User: I want to learn what makes an antibody fragment sit better on one bacterial protein. Here are the two molecules.
Target, the mRNA interferase MqsR from Burkholderiaceae: MEKRTPHCKLLRIKALIETGKVRLTTSAVVGARQLGFTEREALDVVMSLTDLDFHKSMTTYADHTIWQDVYRPFTVHGDVYLKLTVIDGVLIVSFKER
Starting design, an antibody Fv with a heavy chain (HC) and a light chain (LC): VH: QVQLQESGPGLVKPSETLSLTCTVSGGSSSRPSQLLGWIRQPPGKGLEWIGSIYYRGSTNYNPSLKSRVTISVDTSKNQFSLKMNSMTAADTAVYYCARLAKYLQNYLSGKPTNIAVYWGQGTLVTVSS VL: QSALTQPPSVSGAPGQRVAISCTGSSANIGAGIGVHWYQQLPRTAPKLLIYGNSKRPSGVPDRFSGSQSGTSASLVITGLQPEDEADYFCQSGDTSLSAAVFGTGTKVTVL

Predicted starting complex, target first:
């Protein structure tokens, strides 16, 4: 399922990062490094997001109650595809080259 | 990849209005997230920020110029415009458009800044009678 | 109005080290916003060289390095090459203006 509005407000996403309740997937760490970002820099990209960077929200195929917010910001390293998911109060960040 | 091209007249008479356009091509980011800036450089001098615009029309202007500057976007052409009223000889400069990226130095306390990642080639505008 | 202050020029022989200062205030460089540097080769548009005080985008050689301390920033070029002859500009955000400010520019001459 897809929708054109964010499932989770950026204010909450940024608060989770500020309180350390965040995890990058293994593929996100590798993908960010390949683009020239450290893990800290990848989180800085998320902290810089605005609603204008939002692309879509979608559920997983296996669980229609889990929504993933997709953002496509332009960074110093080019276009980036971010997928942000909040599970049990922890932000999960997927980060790859667009 | 991303390419920016300024266009408009190279000569403007004093007191008249400058009108420039910037056409953006290439790239793969979402158009709503496009942030474009205008910067100028008088001959032999430094760079001066003019203002910026998001694709959806939200603008930010250099306070020293805001009374006579309007930046706008034509979304059907992915084309951005700069108008500057009441031109004088002091406004003679190379005018650049640039694709801006947001940057946050410290996610705990910092404000975002804008970095000009891709620049157009620039166009010289001379203000002369 | 308020520009960041840079020396008008610096020079060095090929292979040498040059440093370019960029001096601001507590409202800009001193606010920890991040300092960016642009290289402008003769008759060309500026190109991003350093961002966030010290970070290099893809394709910028590691002989270019940046730093920030207090209200000042510095760009250092080691192993100076003839193609480094250009104008260099620093940039910071400014909280008092809610806008970006550029440095006055420094011409690097390779002897």
């Amino acid at each position: 399922m897809e929708k054109r509005t964010p499932h989770c407000k950026l204010l909450r996403i940024k608060a989770l990062i500020e309180t350390g309740k965040v995890r990058l997937t293994t593929s996100a760490v590798v993908g960010a490094r390949q683009l020239g970002f450290t893990e800290r820099e990848a989180l800085d990209v998320v902290m810089s997001l605005t609603d204008l960077d939002f692309h879509k929200s979608m559920t997983t195929y296996a669980d229609h109650t889990i929504w993933q917010d997709v953002y496509r910001p332009f960074t110093v390293h080019g276009d980036v595809y971010l997928k942000l998911t909040v599970i049990d109060g922890v932000l999960i960040v997927s980060f790859k080259e667009r | 990849q991303v390419q920016l091209q300024e266009s408009g007249p190279g000569l403007v008479k004093p007191s008249e209005t400058l009108s420039l356009t910037c056409t953006v091509s290439g790239g793969s980011s979402s158009r709503p997230s496009q942030l474009l800036g205008w910067i100028r450089q008088p001959p032999g001098k430094g760079l001066e920020w003019i203002g910026s615009i998001y694709y959806r029309g939200s603008t930010n202007y250099n306070p020293s110029l805001k009374s006579r500057v309007t930046i706008s976007v034509d979304t059907s052409k992915n084309q951005f415009s700069l108008k500057m009223n009441s031109m004088t000889a002091a406004d003679t400069a190379v005018y650049y458009c640039a694709r801006l990226a947001k940057y946050l130095q410290n996610y705990l306390s910092g404000k975002p800044t804008n970095i000009a990642v891709y620049w157009g080639q620039g166009t010289l505008v001379t203000v002369s009678s | 109005q308020s520009a960041l202050t840079q020396p008008p020029s610096v020079s060095g022989a090929p292979g040498q080290r040059v440093a370019i200062s960029c001096t601001g205030s507590s409202a800009n460089i001193g606010a920890g916003i991040g300092v960016h540097w642009y290289q402008q080769l003769p008759r060309t548009a500026p190109k991003l060289l350093i961002y966030g005080n010290s970070k290099r985008p893809s394709g910028v050689p590691d002989r270019f390095s940046g730093s920030q301390s207090g209200t000042s920033a510095s760009l250092v070029i080691t192993g100076l090459q003839p193609e480094d002859e250009a104008d260099y500009f620093c940039q910071s955000g400014d909280t008092s203006l809610s806008a970006a400010v550029f440095g006055t520019g420094t011409k690097v001459t390779v002897l």
How does the starting design sit?

Model: HC does most of the work, and residues are numbered sequentially along each chain. Everything here, the structures as well as the binding outcomes, is computed and has not been measured, so whether any of these designs really binds is unknown.

In the starting model, the long CDR-H3 of HC lies across the target. R99, A101, V117 and Y118 pack on the target's F74, with A101 also on T75 and V117 also on V76, where I115 joins it. K102 forms a salt bridge with the target's D53, while L104 and Y107 rest on its M47. In CDR-H1, S29 hydrogen-bonds to the target's D79, and S33 pairs backbone to backbone with L52 and packs on D53. In CDR-H2, Y54 and R56 cover L52. LC adds Y51, against V76 and H77, and K55, which forms a salt bridge with E41.

User: Start with CDR-H1 of HC. What does the mutation S33R do?

Model: Predicted affinity is essentially unchanged, so the starting design stays the current lead. S33 had its backbone pairing with the target's L52 and its packing on D53. R33 packs on L52 instead, and HC Y54 picks up a hydrogen bond to D53. The likely reading is an even trade: the arginine brings a positive charge close to D53, but no salt bridge between them appears in the model.

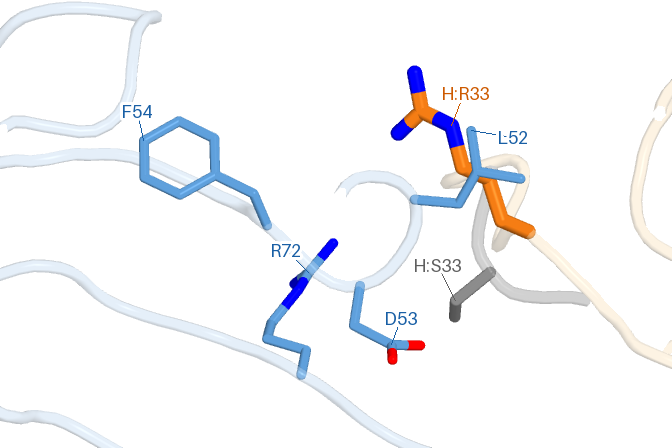
Close-up of HC S33R, with the old side chain in gray, the new one in orange and the target's L52, D53, F54 and R72 in blue. In every panel, a dashed line is a polar contact in that particular model; the description keeps to bonds found in a majority of the models.

User: And S30L, in the same loop?

Model: This round leaves the design about as likely to bind, by the model, and the current lead stands. S30 only grazes the target's R72, and L30 has no lasting contact at all. Neighbouring HC R31 now reaches the target, with a salt bridge to D79, packing on R72 and a hydrogen bond to R72's backbone. A greasy leucine probably adds little here because it finds nothing to pack against.

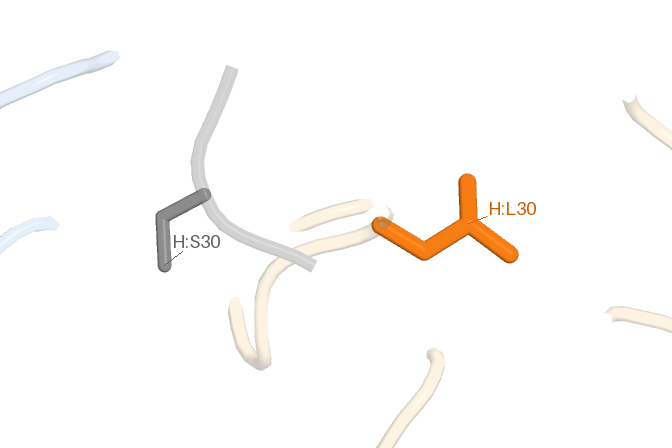
Close-up of HC S30L, with the old binder laid onto the new pose and no target residue close enough to be drawn.

User: Now a combined round: HC S33E/R99I/K102W with LC P57H. That touches CDR-H1, CDR-H3 and CDR-L2.

Model: The combination is a far poorer predicted binder, and none of it is kept. In the current lead, S33 pairs with L52 and packs on D53, R99 packs on F74, K102 forms its salt bridge with D53, and LC P57 lightly brushes H77. With all four changed, the model finds no placement it can trust, so the new contacts can't be read. Charge offers one possible reason: K102W removes the positive partner of D53, while S33E puts a negative group near that same aspartate. The round can't say which mutation does the harm.

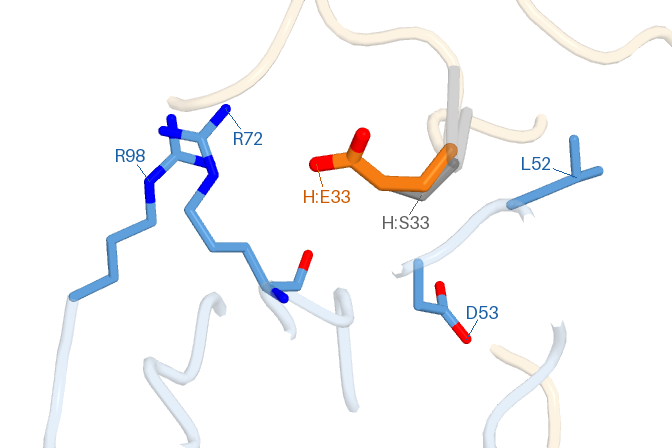
Close-up of HC S33E, with the target's L52, D53, R72 and R98 drawn.

User: What about a single change in CDR-L2, LC S58D?

Model: It neither enhances nor reduces the expected affinity, and the current lead is unchanged. S58 sits at the rim, just touching the target's H77, and D58 does little more, grazing L35 and H77. HC Y107 shifts in this model to pack on L43 and D44, with a backbone hydrogen bond to D44. The added negative charge probably matters little because it makes no firm contact.

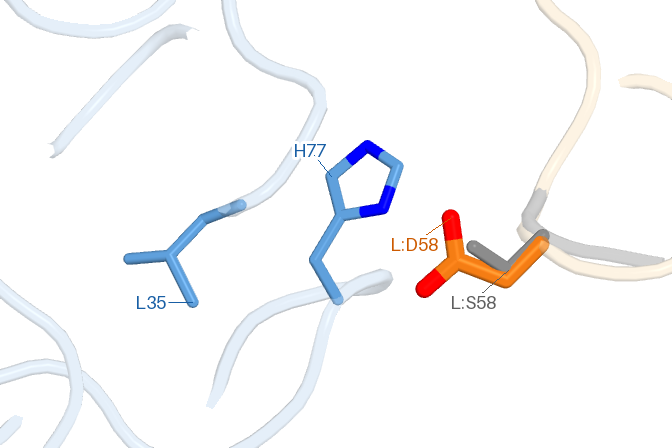
Close-up of LC S58D, with the target's L35 and H77 drawn.

User: Back to CDR-H3. Try HC L104I.

Model: The complex is predicted to be neither more nor less stable, so L104 remains in the current lead. Leucine packs on the target's M47; isoleucine packs there and on S48 too. R31 again appears with its salt bridge to D79 and its contacts to R72. The two side chains are alike in size and greasiness, which likely explains the tie.

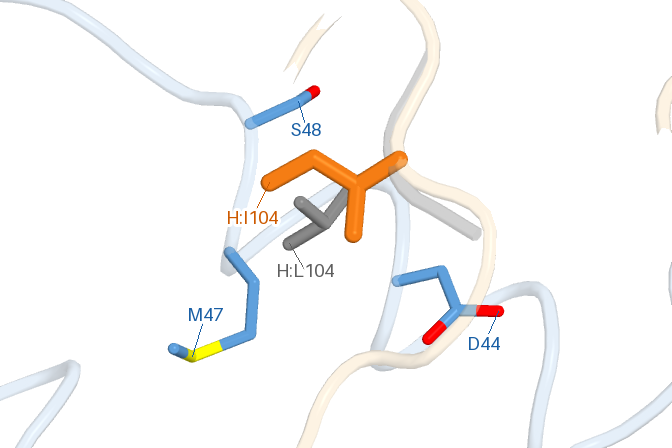
Close-up of HC L104I, with the target's D44, M47 and S48 drawn.

User: Next, HC L100M/Y107D, both in CDR-H3.

Model: The pair is on a par with the current lead as a predicted binder, and is not carried forward. M100 skims the target's F74 just as L100 did. Y107 gives up its packing on M47, and D107 has no lasting contact. Meanwhile R31 packs on R72 and forms a salt bridge with D79, and S33 hydrogen-bonds to D53. Those gains may offset the lost tyrosine contact, though the round doesn't separate the two mutations.

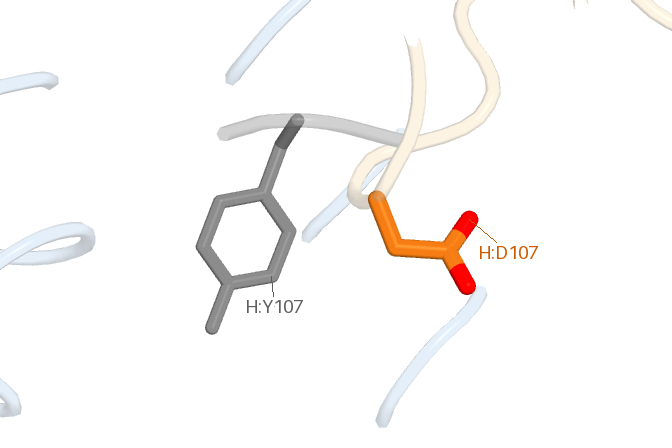
Close-up of HC Y107D, with the old binder laid onto the new pose and no target residue close enough to be drawn.

User: Then four together in HC: S28N/A101L/K102Y/L104Y.

Model: Predicted affinity falls sharply, and the current lead holds. S28, in CDR-H1, only skirts R72, D79 and R98. The three CDR-H3 residues matter more at the start: A101 packs on F74 and T75, K102 bridges to D53, and L104 packs on M47. With the mutations in place the model commits to no reliable arrangement. Losing the positive charge opposite D53 is a plausible contributor, since tyrosine can't replace it, but the four changes are not disentangled.

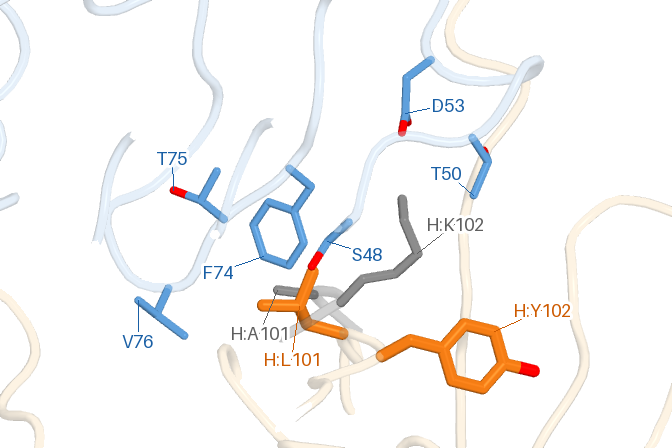
Close-up of HC A101L/K102Y, with the target's S48, T50, D53, F74, T75 and V76 drawn.

User: And HC S28A/Y54R/L100P/A101M?

Model: This set is much less likely to bind, by the model, and is dropped. Y54 covers L52 and A101 sits on F74 and T75, while S28 and L100 make only light contact. Once more the modelled pose is too uncertain to show what the new side chains do. Methionine is much larger than alanine, so crowding at position 101 is one possible cause. No single mutation can be blamed.

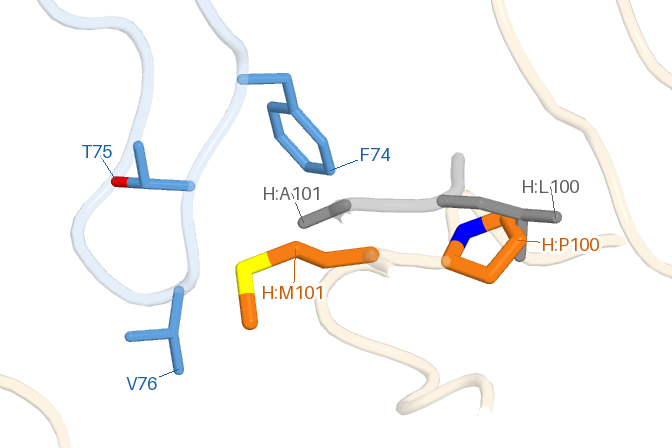
Close-up of HC A101M/L100P, with the target's F74, T75 and V76 drawn.

User: A single one now, HC Q105R in CDR-H3. There is an acidic residue on the target nearby, D44.

Model: Even so, predicted affinity stays level, and Q105 remains. Both glutamine and arginine only skim D44, and the model shows no salt bridge. Y107 gains a backbone hydrogen bond to D44. Opposite charges probably help little here because the contact remains so slight.

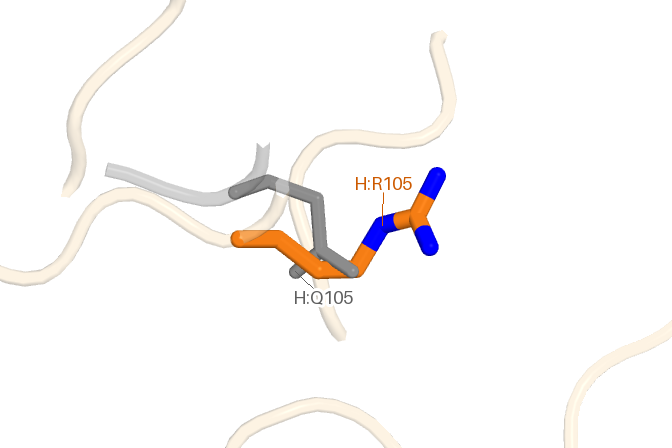
Close-up of HC Q105R, with no target residue close enough to be drawn.

User: HC R31E reverses a charge in CDR-H1. What happens?

Model: It is a better predicted binder and becomes the current lead. R31 has no lasting contact in the previous lead, whereas E31 forms salt bridges with the target's R72 and R98 and packs on R98. S33 also hydrogen-bonds to D53. The likely reason is charge: a negative side chain suits a spot beside two arginines. As the only mutation in the round, R31E accounts for the gain.

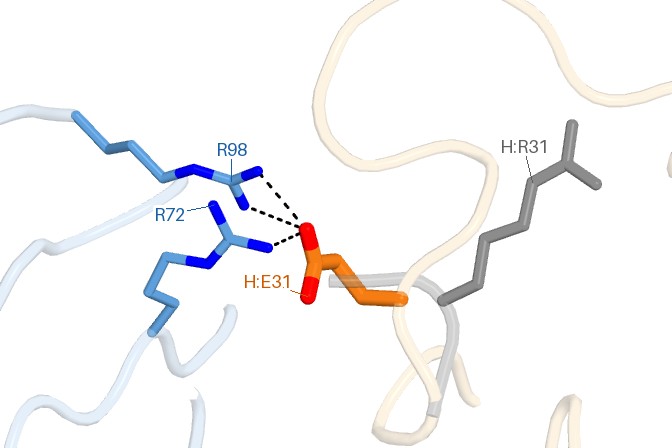
Close-up of HC R31E, with the target's R72 and R98 drawn.

User: With E31 in place, what does HC N106W/Y107H do in CDR-H3?

Model: The pair is expected to enhance affinity, so both mutations join E31 in the current lead. Before the change, N106 has no lasting contact and Y107 packs on the target's I17, E18 and M47. Afterwards W106 takes over those three residues and H107 packs on R40. K102 also hydrogen-bonds to the backbone of S48. Tryptophan's broad aromatic surface probably suits this patch, but this round alone doesn't split the credit.

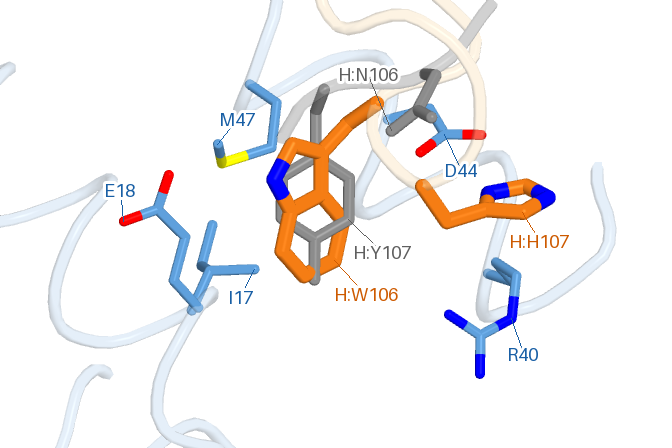
Close-up of HC Y107H/N106W, with the old binder laid onto the new pose and the target's I17, E18, R40, D44 and M47 drawn.

User: Build on that with HC S28W/P32W/L104F/H107E.

Model: The set is predicted to destabilize the complex, and the current lead keeps its residues. S28 loses a hydrogen bond to D79, and W28 finds no lasting contact. P32 barely meets L52, while W32 packs on R72, D79 and R98. F104 packs on M47 and S48 as L104 did, and E107 adds a salt bridge to R40. Against those gains, E31 loses its salt bridge with R98, S33 its packing on L52 and I115 its packing on V76. Bulky tryptophans may disturb CDR-H1 enough to outweigh the new contacts, but the round can't confirm it.

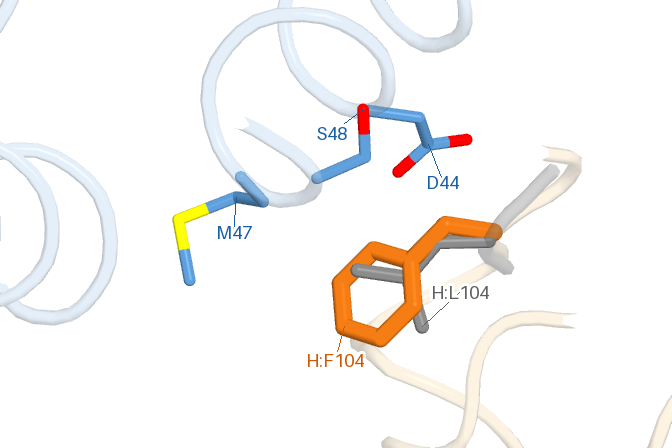
Close-up of HC L104F, with the target's D44, M47 and S48 drawn.

User: Now HC L104A/S109V/P112I with LC P57L.

Model: This is a better predicted binder, and all four mutations enter the current lead. A104 still packs on M47 and S48 despite its smaller size. S109 and P112 have no lasting contact beforehand; V109 now packs on K14, E18 and M47, and I112 on S48. LC P57 only brushes H77, and L57 makes no steady contact. Elsewhere, K102 packs on S48 and T50 and W106 reaches R40, though the hydrogen bonds from S28 to D79, S33 to D53 and K102 to the S48 backbone disappear. Added greasy surface in CDR-H3 probably helps, with the credit shared among the four.

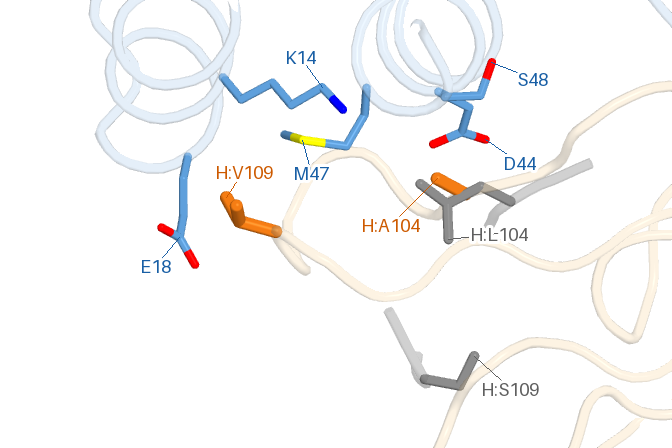
Close-up of HC L104A/S109V, with the target's K14, E18, D44, M47 and S48 drawn.

User: Try HC R99F/Y103L/I112F with LC K55R.

Model: Predicted affinity drops steeply, and the current lead stays put. Yet most contacts look sound. F99 packs on F74 like R99, L103 skims D44 and S48 like Y103, F112 packs on S48 and T50 where I112 had S48 alone, and LC R55 adds a salt bridge to the E41 that K55 packs on. K102 does lose its packing on S48 and T50, and W106 swaps its backbone hydrogen bond to D44 for one from its side chain. These shifts don't clearly explain so large a fall.

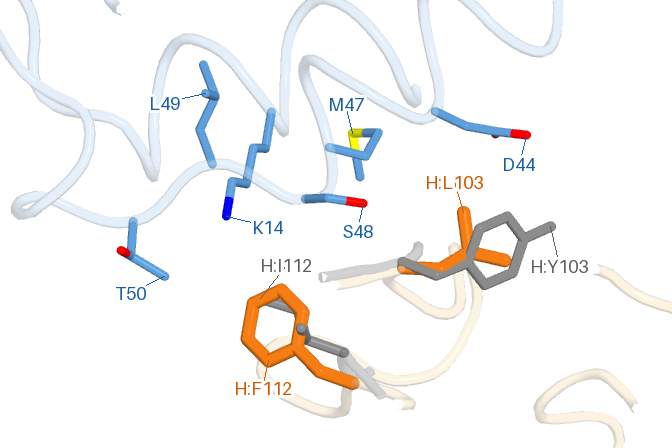
Close-up of HC I112F/Y103L, with the target's K14, D44, M47, S48, L49 and T50 drawn.

User: And HC W106N alone, which puts the original residue back?

Model: It is a poorer predicted binder, so W106 stays. The tryptophan packs on the target's I17, R40, L43 and D44, and its backbone hydrogen-bonds to D44. N106 keeps only that backbone bond. V109 also loses its packing on K14 and M47, while S28 and S33 gain hydrogen bonds to D79 and D53. The small polar side chain probably can't replace the tryptophan's aromatic surface. This mutation stands alone, so it shows that W106 matters in this design.

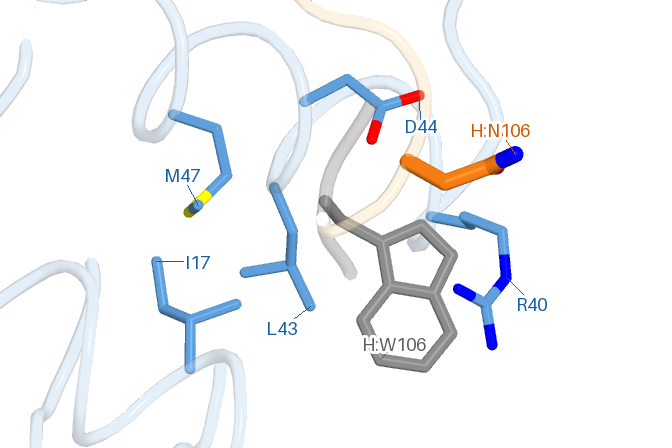
Close-up of HC W106N, with the target's I17, R40, L43, D44 and M47 drawn.

User: Which design is best overall, then?

Model: The one carrying HC R31E/L104A/N106W/Y107H/S109V/P112I and LC P57L. It is a far better predicted binder than the starting design.
Final design: VH: QVQLQESGPGLVKPSETLSLTCTVSGGSSSEPSQLLGWIRQPPGKGLEWIGSIYYRGSTNYNPSLKSRVTISVDTSKNQFSLKMNSMTAADTAVYYCARLAKYAQWHLVGKITNIAVYWGQGTLVTVSS VL: QSALTQPPSVSGAPGQRVAISCTGSSANIGAGIGVHWYQQLPRTAPKLLIYGNSKRLSGVPDRFSGSQSGTSASLVITGLQPEDEADYFCQSGDTSLSAAVFGTGTKVTVL

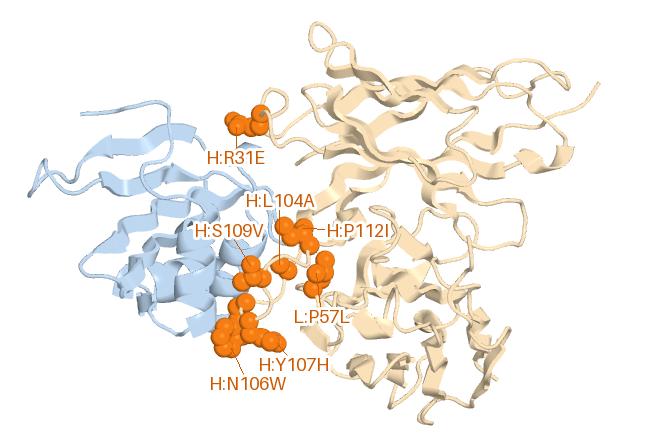
The whole final complex, with the target in pale blue, the binder in pale orange and the side chains that differ from the start as orange spheres.

User: So what does this target want from a binder?

Model: The predictions favor a CDR-H3 that does most of the binding, helped by one well-placed charge in CDR-H1. The clearest lessons come from single mutations. At HC 31, a negative side chain suits the target's R72 and R98. At HC 106, a large aromatic suits the patch around I17, R40, L43 and D44, and asparagine does worse.

Other lessons are less certain, because the mutations came in groups. HC K102 is worth keeping opposite D53: both rounds that replace it, with tryptophan or tyrosine, fare far worse. HC A101 is best left small beside F74 and T75, as leucine and methionine each appear in a failing set. R99 also looks worth keeping on F74, since isoleucine and phenylalanine fare no better in theirs. Greasy valine at 109 and isoleucine at 112 belong to a favorable set, while phenylalanine at 112 belongs to a poor one. Position 104 accepts leucine or isoleucine equally, and alanine fits the best design; the larger phenylalanine and tyrosine occur only in losing groups.

What to avoid is a negative charge at HC 33, near D53, though that too is only a suspicion, and bulky tryptophans at HC 28 and 32. Little is to be expected from charges at the rim, such as HC Q105R or LC S58D, which make only glancing contact. A new contact is not a gain in itself: HC H107E and LC K55R both add salt bridges within sets that are predicted to bind less well.